Biochemist: How does a nanobody grip a site where glutamates and basic residues lie beside small nonpolar side chains? The target is a bacterial heavy metal transporter.

Target sequence: MNKVTLKIEGMSCGHCVKAVTEALKKLVGVTDAEVAIGSATVTFDPGQVTLDRIKAAVEEEGYRVVSAG

Starting nanobody: EVQLVESGGGVVQPGGSLRLSCAASGSIDSIKRVYWYRQAAGIERELIATIFRNGETMYVDSVKGRFTISRDNSENTMYLQMNSLRAEDTGLYYCAARVRDDGDSEDYWGQGTLVTVSS

Modelled complex:
């Protein structure tokens, strides 16, 4: 299992936190997603899901991923 | 404001194949991804396959290589081709769509279609 923390711009409310949490938790290979305004920490299986797919899931919700580490 | 209707479920022998369909109507341009879930008796619903707007697909290991999710752009229908079926694939299969609606995201669910794999 790998763990990554994303810095996310455009999140302004708890509403956004729920949407991002759902988008990440419903990815095959993601076992946990801890989301707050401006960030998400994702635990995932790199054999099942890529970091690029994780970033895209957040961006599909309407927010911008500015870094990942 | 998306409706999903599954079809194609049935009874099949082990090693057989079925193709499930998920027909979408309503605000389909707002669909960001389509999922397939399955639910066997006595266990929780399991996400098994996803197709994203850009055509990328993902599968859980238990179906990888046997199941293929695809999309027919001409009919707004998504498919799950299931090959080499096993008894453990028996269950109720649902499609679901994640939709951006009025600046927010929601999941819409179909009614399910039953797949029974029996000898």
């Amino acid at each position: 299992m790998n763990k990554v923390t994303l810095k996310i711009e455009g999140m302004s409310c708890g509403h956004c936190v729920k949407a991002v949490t759902e988008a990440l938790k419903k990815l095959v290979g993601v076992t946990d997603a801890e989301v707050a305004i401006g960030s998400a920490t994702v635990t995932f299986d790199p054999g099942q899901v890529t970091l690029d797919r994780i970033k895209a899931a957040v961006e599909e919700e309407g927010y911008r991923v500015v870094s990942a580490g | 404001e998306v409706q999903l209707v599954e079809s194609g479920g049935g009874v099949v022998q082990p090693g057989g194949s079925l193709r499930l369909s998920c027909a979408a109507s309503g605000s389909i341009d707002s669909i960001k991804r389509v999922y397939w879930y399955r639910q066997a008796a006595g266990i929780e619903r399991e996400l098994i396959a996803t197709i994203f707007r850009n055509g990328e697909t993902m599968y859980v290991d238990s179906v990888k290589g046997r199941f293929t999710i695809s999309r027919d752009n001409s009919e707004n229908t998504m498919y799950l081709q299931m090959n080499s079926l096993r008894a453990e694939d028996t269950g109720l299969y649902y499609c679901a769509a994640r939709v951006r609606d009025d600046g927010d995201s929601e999941d819409y669910w179909g009614q399910g279609t039953l797949v029974t794999v029996s000898s």

Structural biologist: It has to compensate for the water those charges lose. All structures and outcomes here are computed, and none has experimental support. Numbering runs sequentially along each chain, and mutations are always in the nanobody.

Biochemist: What do Arg33 to Gln in CDR1 and Arg98 to Trp in CDR3 do?

Structural biologist: The modelled interface deteriorates sharply. Originally, Arg33 hydrogen-bonds to the target backbone at Ala23 and Lys26, while Arg98 forms salt bridges with target Glu22 and Glu61. The mutant loses both charges and has no reliable placement.

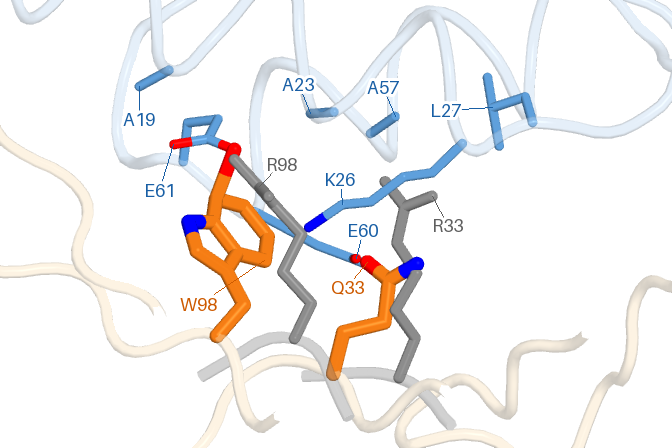
Arg33 to Gln and Arg98 to Trp near target Ala23, Lys26 and Glu61, with old side chains gray, new ones orange and target residues blue. Throughout, dashed lines are the polar contacts of just the one model drawn; the text follows the consensus of the predictions, so the two can differ.

Biochemist: And Glu56 to Asp, Met58 to Gln and Ser105 to Leu?

Structural biologist: That is a poorer predicted binder. In CDR2, Asp56 still pairs with target Arg53, but Gln58 trades contact with target Val49 and Arg53 for a hydrogen bond to Val28's backbone. Leu105 cannot keep serine's hydrogen bond to target Glu61, which also loses its salt bridge with nanobody Lys32.

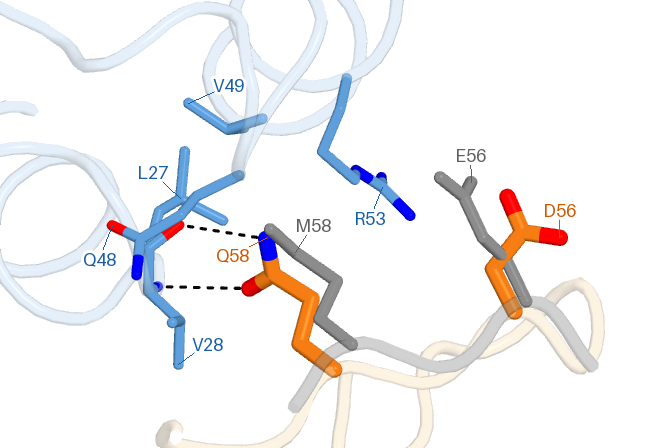
Glu56 to Asp and Met58 to Gln near target Val28, Val49 and Arg53.

Biochemist: What about Tyr35 to Leu with Asp107 to Gly?

Structural biologist: The calculation strongly disfavors it. Tyr35 lies against target Lys26, and Asp107 pairs with that lysine's charge. Changing both partners may explain the uncertain docking.

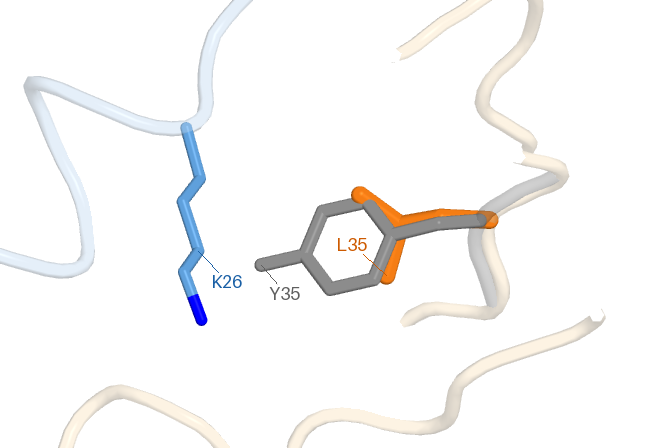
Tyr35 to Leu, overlaid on the earlier pose beside target Lys26.

Biochemist: Arg33 to Ser, Tyr35 to Asn, Phe52 to Tyr and Arg100 to Thr?

Structural biologist: By the model, binding is far less likely. Besides the CDR1 contacts, this puts at risk Phe52's fit against target Leu27 and Arg53, and Arg100's hydrogen bond to target Glu61's backbone. No dependable structure shows which matters.

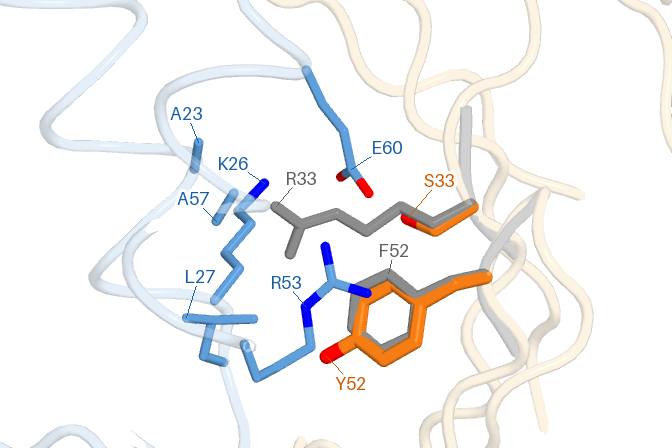
Arg33 to Ser and Phe52 to Tyr, overlaid on the earlier pose near target Ala23, Leu27 and Arg53.

Biochemist: How about Ser105 to Phe and Glu106 to Phe?

Structural biologist: A much weaker binder is expected, with no settled orientation. The hydroxyl that bonds to target Glu61 disappears, but Glu106 has no persistent contact to lose, so the contacts hardly explain so large an effect.

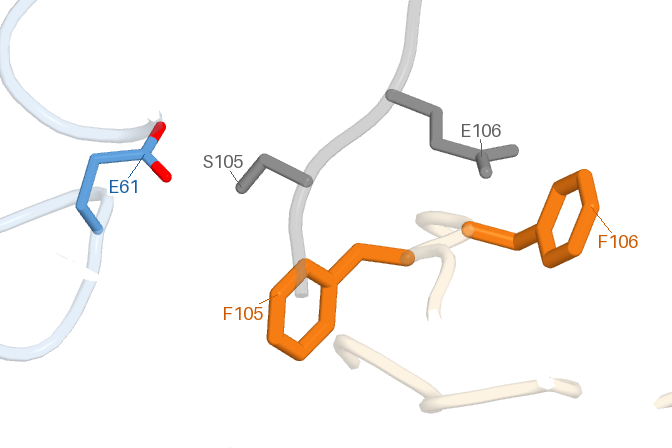
Ser105 to Phe and Glu106 to Phe, with target Glu61.

Biochemist: And Thr50 to Ile with Arg100 to His?

Structural biologist: The modelled interface improves, making this the current lead. Thr50, in CDR2, only grazes target Val28, whereas isoleucine rests on both Leu27 and Val28. That nonpolar fit plausibly outweighs losing Arg100's hydrogen bond to target Glu61.

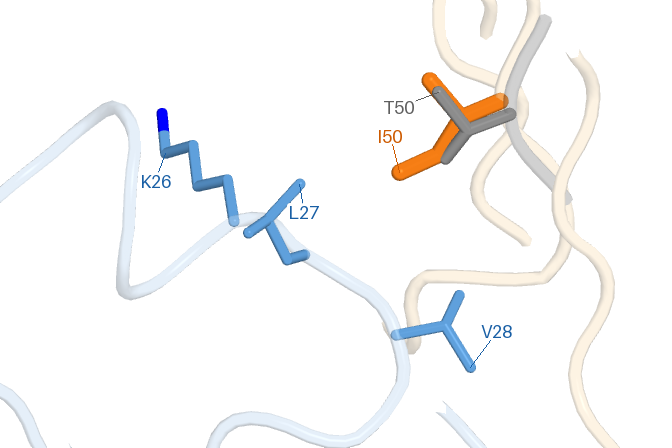
Thr50 to Ile beside target Leu27 and Val28.

Biochemist: From there, Met58 to Gln and Arg98 to Trp?

Structural biologist: The calculation disfavors the pair. Gln58 bonds to the target backbone at Val28 and Gln48 but gives up some of methionine's packing. Trp98 covers target Glu22, Ala23 and Lys26 while sacrificing arginine's salt bridges. Here the exchanges apparently fall short.

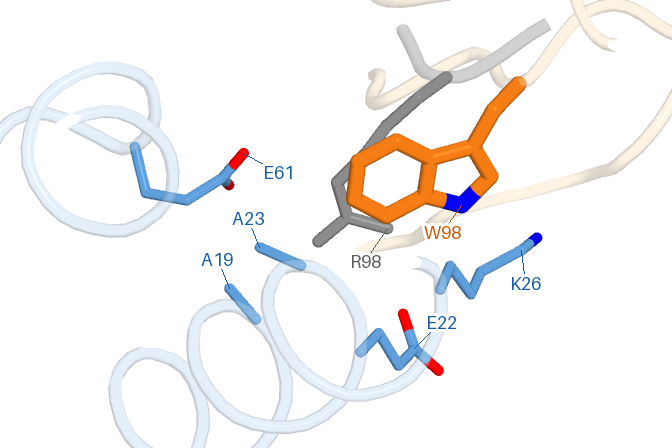
Arg98 to Trp among target Glu22, Ala23, Lys26 and Glu61.

Biochemist: Arg33 to Ser, Tyr35 to Phe and Asp107 to Gln?

Structural biologist: This is a far poorer predicted binder, with no trustworthy placement. Serine is probably too short for Arg33's bonds to the target backbone, and neutral glutamine cannot form a salt bridge with target Lys26.

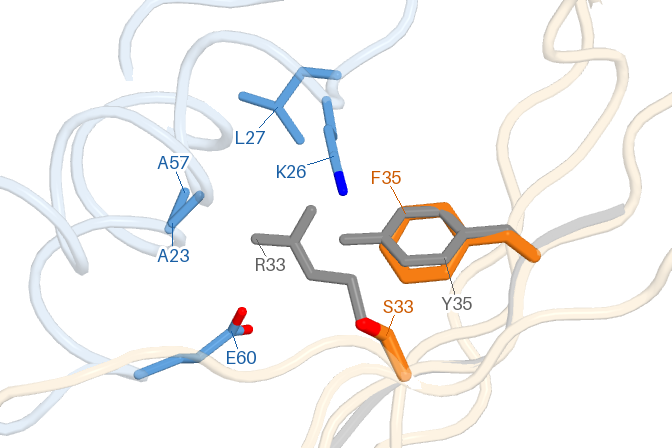
Arg33 to Ser and Tyr35 to Phe, overlaid on the earlier pose near target Ala23 and Lys26.

Biochemist: What of Tyr35 to Phe, Met58 to Gln and Arg98 to Trp?

Structural biologist: That mutant is favored by the calculation and becomes the current lead. Phe35 still lies against target Lys26, Gln58 bonds to the target backbone, and Trp98 spreads across target Glu22, Ala23, Lys26 and now Glu61. Only Phe35 distinguishes this from the disfavored Gln58 and Trp98 pair, so removing the hydroxyl helps in this setting, perhaps by letting both rings settle around the lysine.

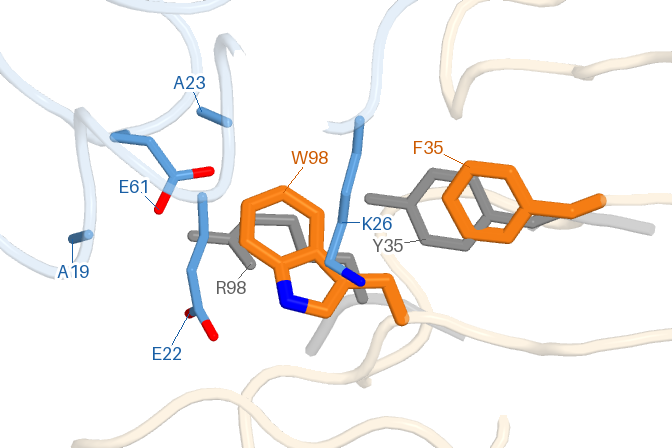
Tyr35 to Phe and Arg98 to Trp near target Glu22, Lys26 and Glu61.

Biochemist: And His100 to Arg with Gly103 to Asp?

Structural biologist: The modelled interface deteriorates. Arg100 gains a salt bridge with target Glu61, and Asp103 hydrogen-bonds to target His15, as glycine's backbone does in the current lead. These contacts do not explain the decline.

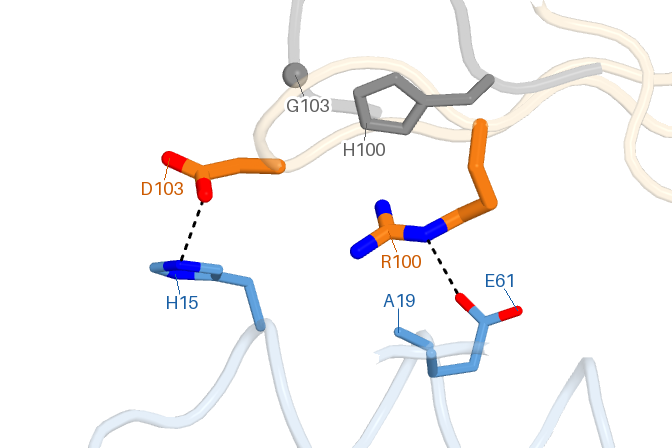
His100 to Arg and Gly103 to Asp near target His15 and Glu61.

Biochemist: Lys32 to Arg, Ile50 to Thr, Asn54 to Ser and His100 to Arg?

Structural biologist: It is expected to bind more weakly. Both arginines pair with target Glu61, but Thr50 largely abandons target Leu27 and Val28, a plausible cost. Ser54 loses only a glancing contact.

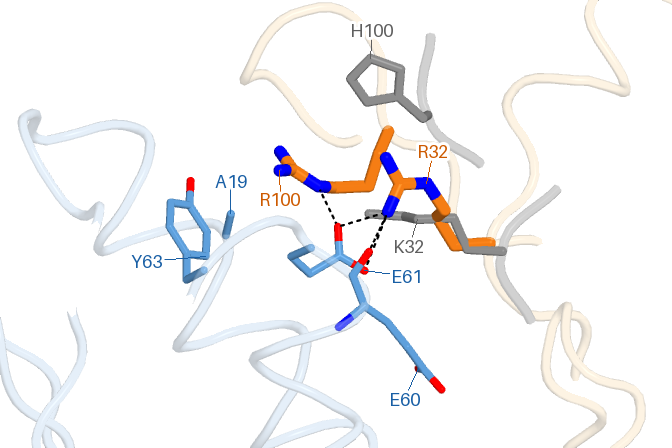
Lys32 to Arg and His100 to Arg near target Glu60 and Glu61.

Biochemist: Lys32 to Arg, Asn54 to Ser, Gly103 to Asp and Ser105 to Tyr?

Structural biologist: This is a better predicted binder, and all four mutations enter the current lead. Arg32 keeps lysine's salt bridge with target Glu61 and adds a bond to Glu60's backbone. Where Ser105 merely brushes target Glu22, tyrosine rests on target Ala19 and Glu61 and hydrogen-bonds to the latter. Ser54 and Asp103 make little or no contact, though no mutation can be credited alone.

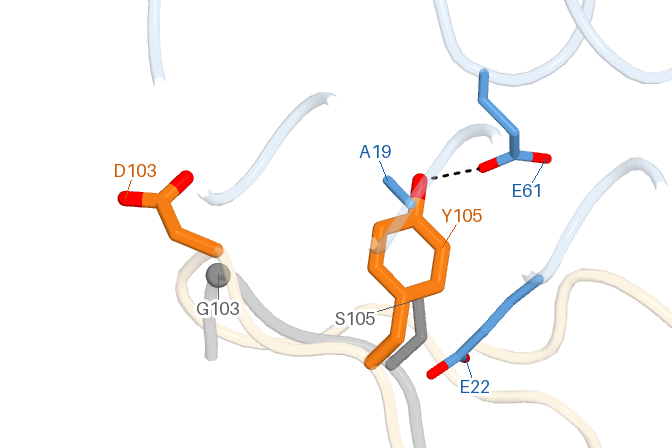
Ser105 to Tyr and Gly103 to Asp, with target Ala19, Glu22 and Glu61.

Biochemist: What about Arg33 to Tyr, Ser54 to Asp and Trp98 to Tyr?

Structural biologist: Binding becomes much less likely by the model, and the docking is unresolved. Tyrosines may reproduce neither Arg33's bonds to the target backbone nor Trp98's broad coverage.

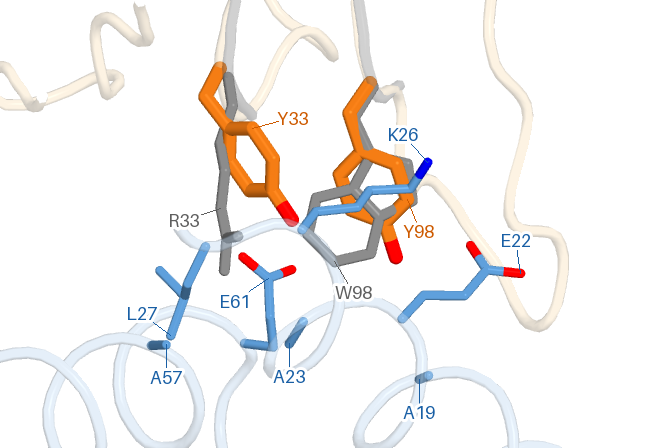
Arg33 to Tyr and Trp98 to Tyr, overlaid on the earlier pose near target Glu22, Ala23 and Lys26.

Biochemist: Ile50 to Thr, Glu56 to Asp and Tyr105 to Leu?

Structural biologist: The modelled interface deteriorates greatly. Thr50 lets go of target Leu27 and Val28, and the shorter Asp56 keeps the salt bridge to target Arg53 without the packing. Leu105 touches target His15, Lys18, Ala19 and Glu22, but lacks tyrosine's hydroxyl for Glu61.

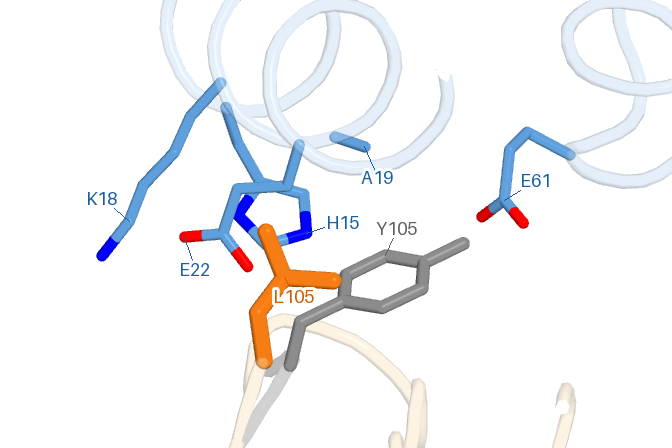
Tyr105 to Leu near target His15, Lys18, Ala19, Glu22 and Glu61.

Biochemist: And Gln58 to Met with Tyr59 to Ile?

Structural biologist: The calculation disfavors them. Methionine regains target Val49 and Arg53 but forfeits the hydrogen bond to Val28's backbone, which may matter more here. Either residue at nanobody position 59 only skims target Val28, though an indirect effect is possible.

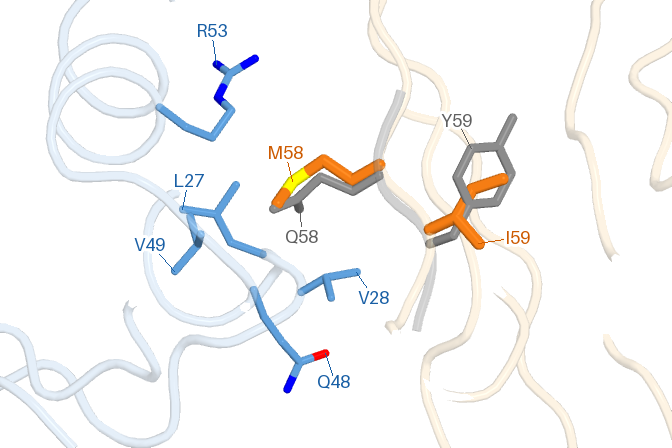
Gln58 to Met and Tyr59 to Ile near target Val28, Val49 and Arg53.

Biochemist: Phe35 to Trp, Ser54 to Asn and Asp104 to Ser?

Structural biologist: A far weaker binder is expected, with no clear placement. Of the replaced residues, only Phe35 has substantial contact, so a larger ring may crowd target Lys26.

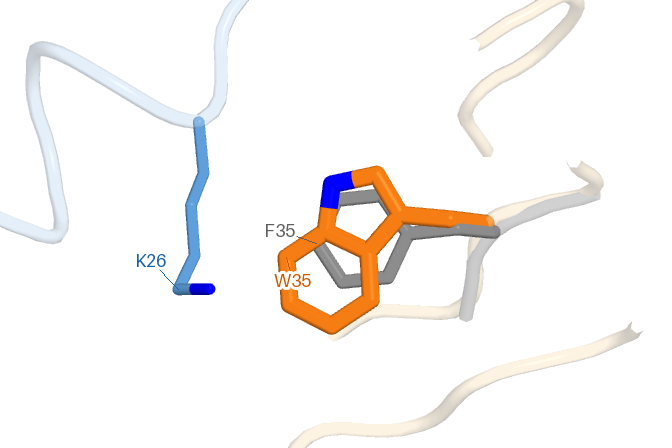
Phe35 to Trp, overlaid on the earlier pose beside target Lys26.

Biochemist: Arg32 to Gly, Arg33 to Glu, Tyr59 to His and Asp104 to Gly?

Structural biologist: These are heavily disfavored by the calculation, which finds no convincing complex. Both arginines that bond to the target backbone disappear, and the new carboxylate may be repelled by target Glu60 and Glu61.

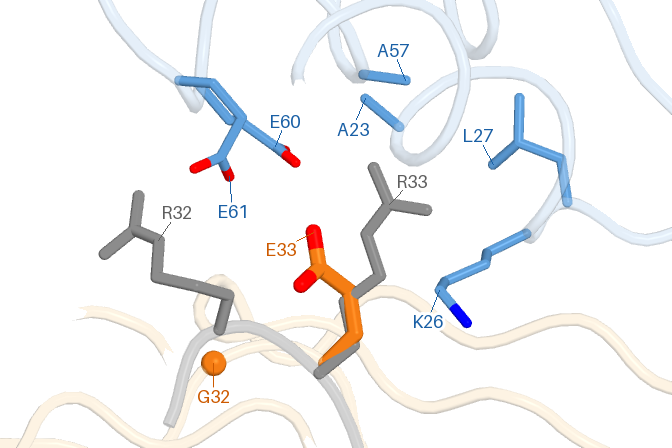
Arg32 to Gly and Arg33 to Glu, overlaid on the earlier pose near target Ala23, Glu60 and Glu61.

Biochemist: How about Ile50 to Trp, Phe52 to Leu and Trp98 to Gln?

Structural biologist: That is a much poorer predicted binder, of uncertain orientation. Trp50 may be too bulky against target Leu27 and Val28, while the other mutations remove rings that cover target Arg53 and Ala23.

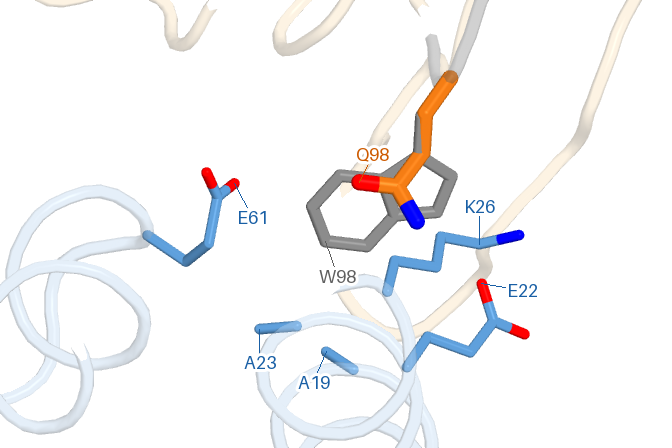
Trp98 to Gln, overlaid on the earlier pose near target Glu22, Ala23 and Lys26.

Biochemist: Phe35 to Tyr, Ile50 to Thr, Tyr59 to His and Asp107 to Ile?

Structural biologist: The model makes binding far less likely and offers no reliable arrangement. Target Lys26 loses its acidic partner, the hydroxyl returns beside it, and Thr50 offers less nonpolar surface. Any of these could contribute.

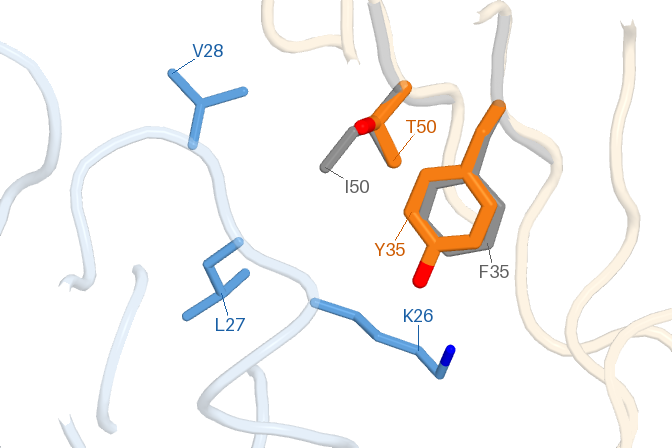
Phe35 to Tyr and Ile50 to Thr, overlaid on the earlier pose near target Lys26, Leu27 and Val28.

Biochemist: Which design is best overall?

Structural biologist: The current lead, carrying the new Arg32, Phe35, Ile50, Ser54, Gln58, Trp98, His100, Asp103 and Tyr105. It is a far better predicted binder than the start, with a confidently modelled interface.

Its sequence: EVQLVESGGGVVQPGGSLRLSCAASGSIDSIRRVFWYRQAAGIERELIAIIFRSGETQYVDSVKGRFTISRDNSENTMYLQMNSLRAEDTGLYYCAAWVHDDDDYEDYWGQGTLVTVSS

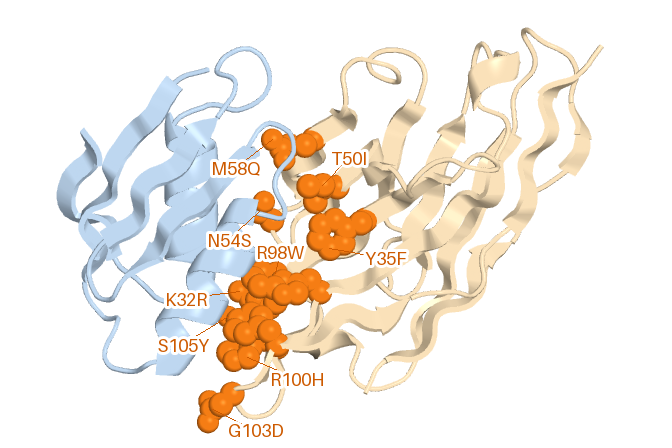
The whole final complex, with the target pale blue, the nanobody pale orange and mutated side chains as orange spheres.

Biochemist: So what does this target want from a binder?

Structural biologist: The predictions favor nonpolar Ile50, Phe52 and framework Val60 over the target's Leu27 and Val28 loop, with Gln58 bonding to its backbone. They favor Phe35 and Trp98 together around target Lys26, and Tyr105's ring and hydroxyl at target Glu61. The preferred design also uses Arg32 and Arg33 to reach the target backbone, and pairs Arg32, Glu56 and Asp107 with target Glu61, Arg53 and Lys26, respectively.

They argue against replacing nanobody Arg33, neutralizing Asp107, enlarging Phe35 or returning Ile50 to threonine, and an extra salt bridge is no guarantee of improvement. Since the mutations come in groups, most of these preferences remain inferences.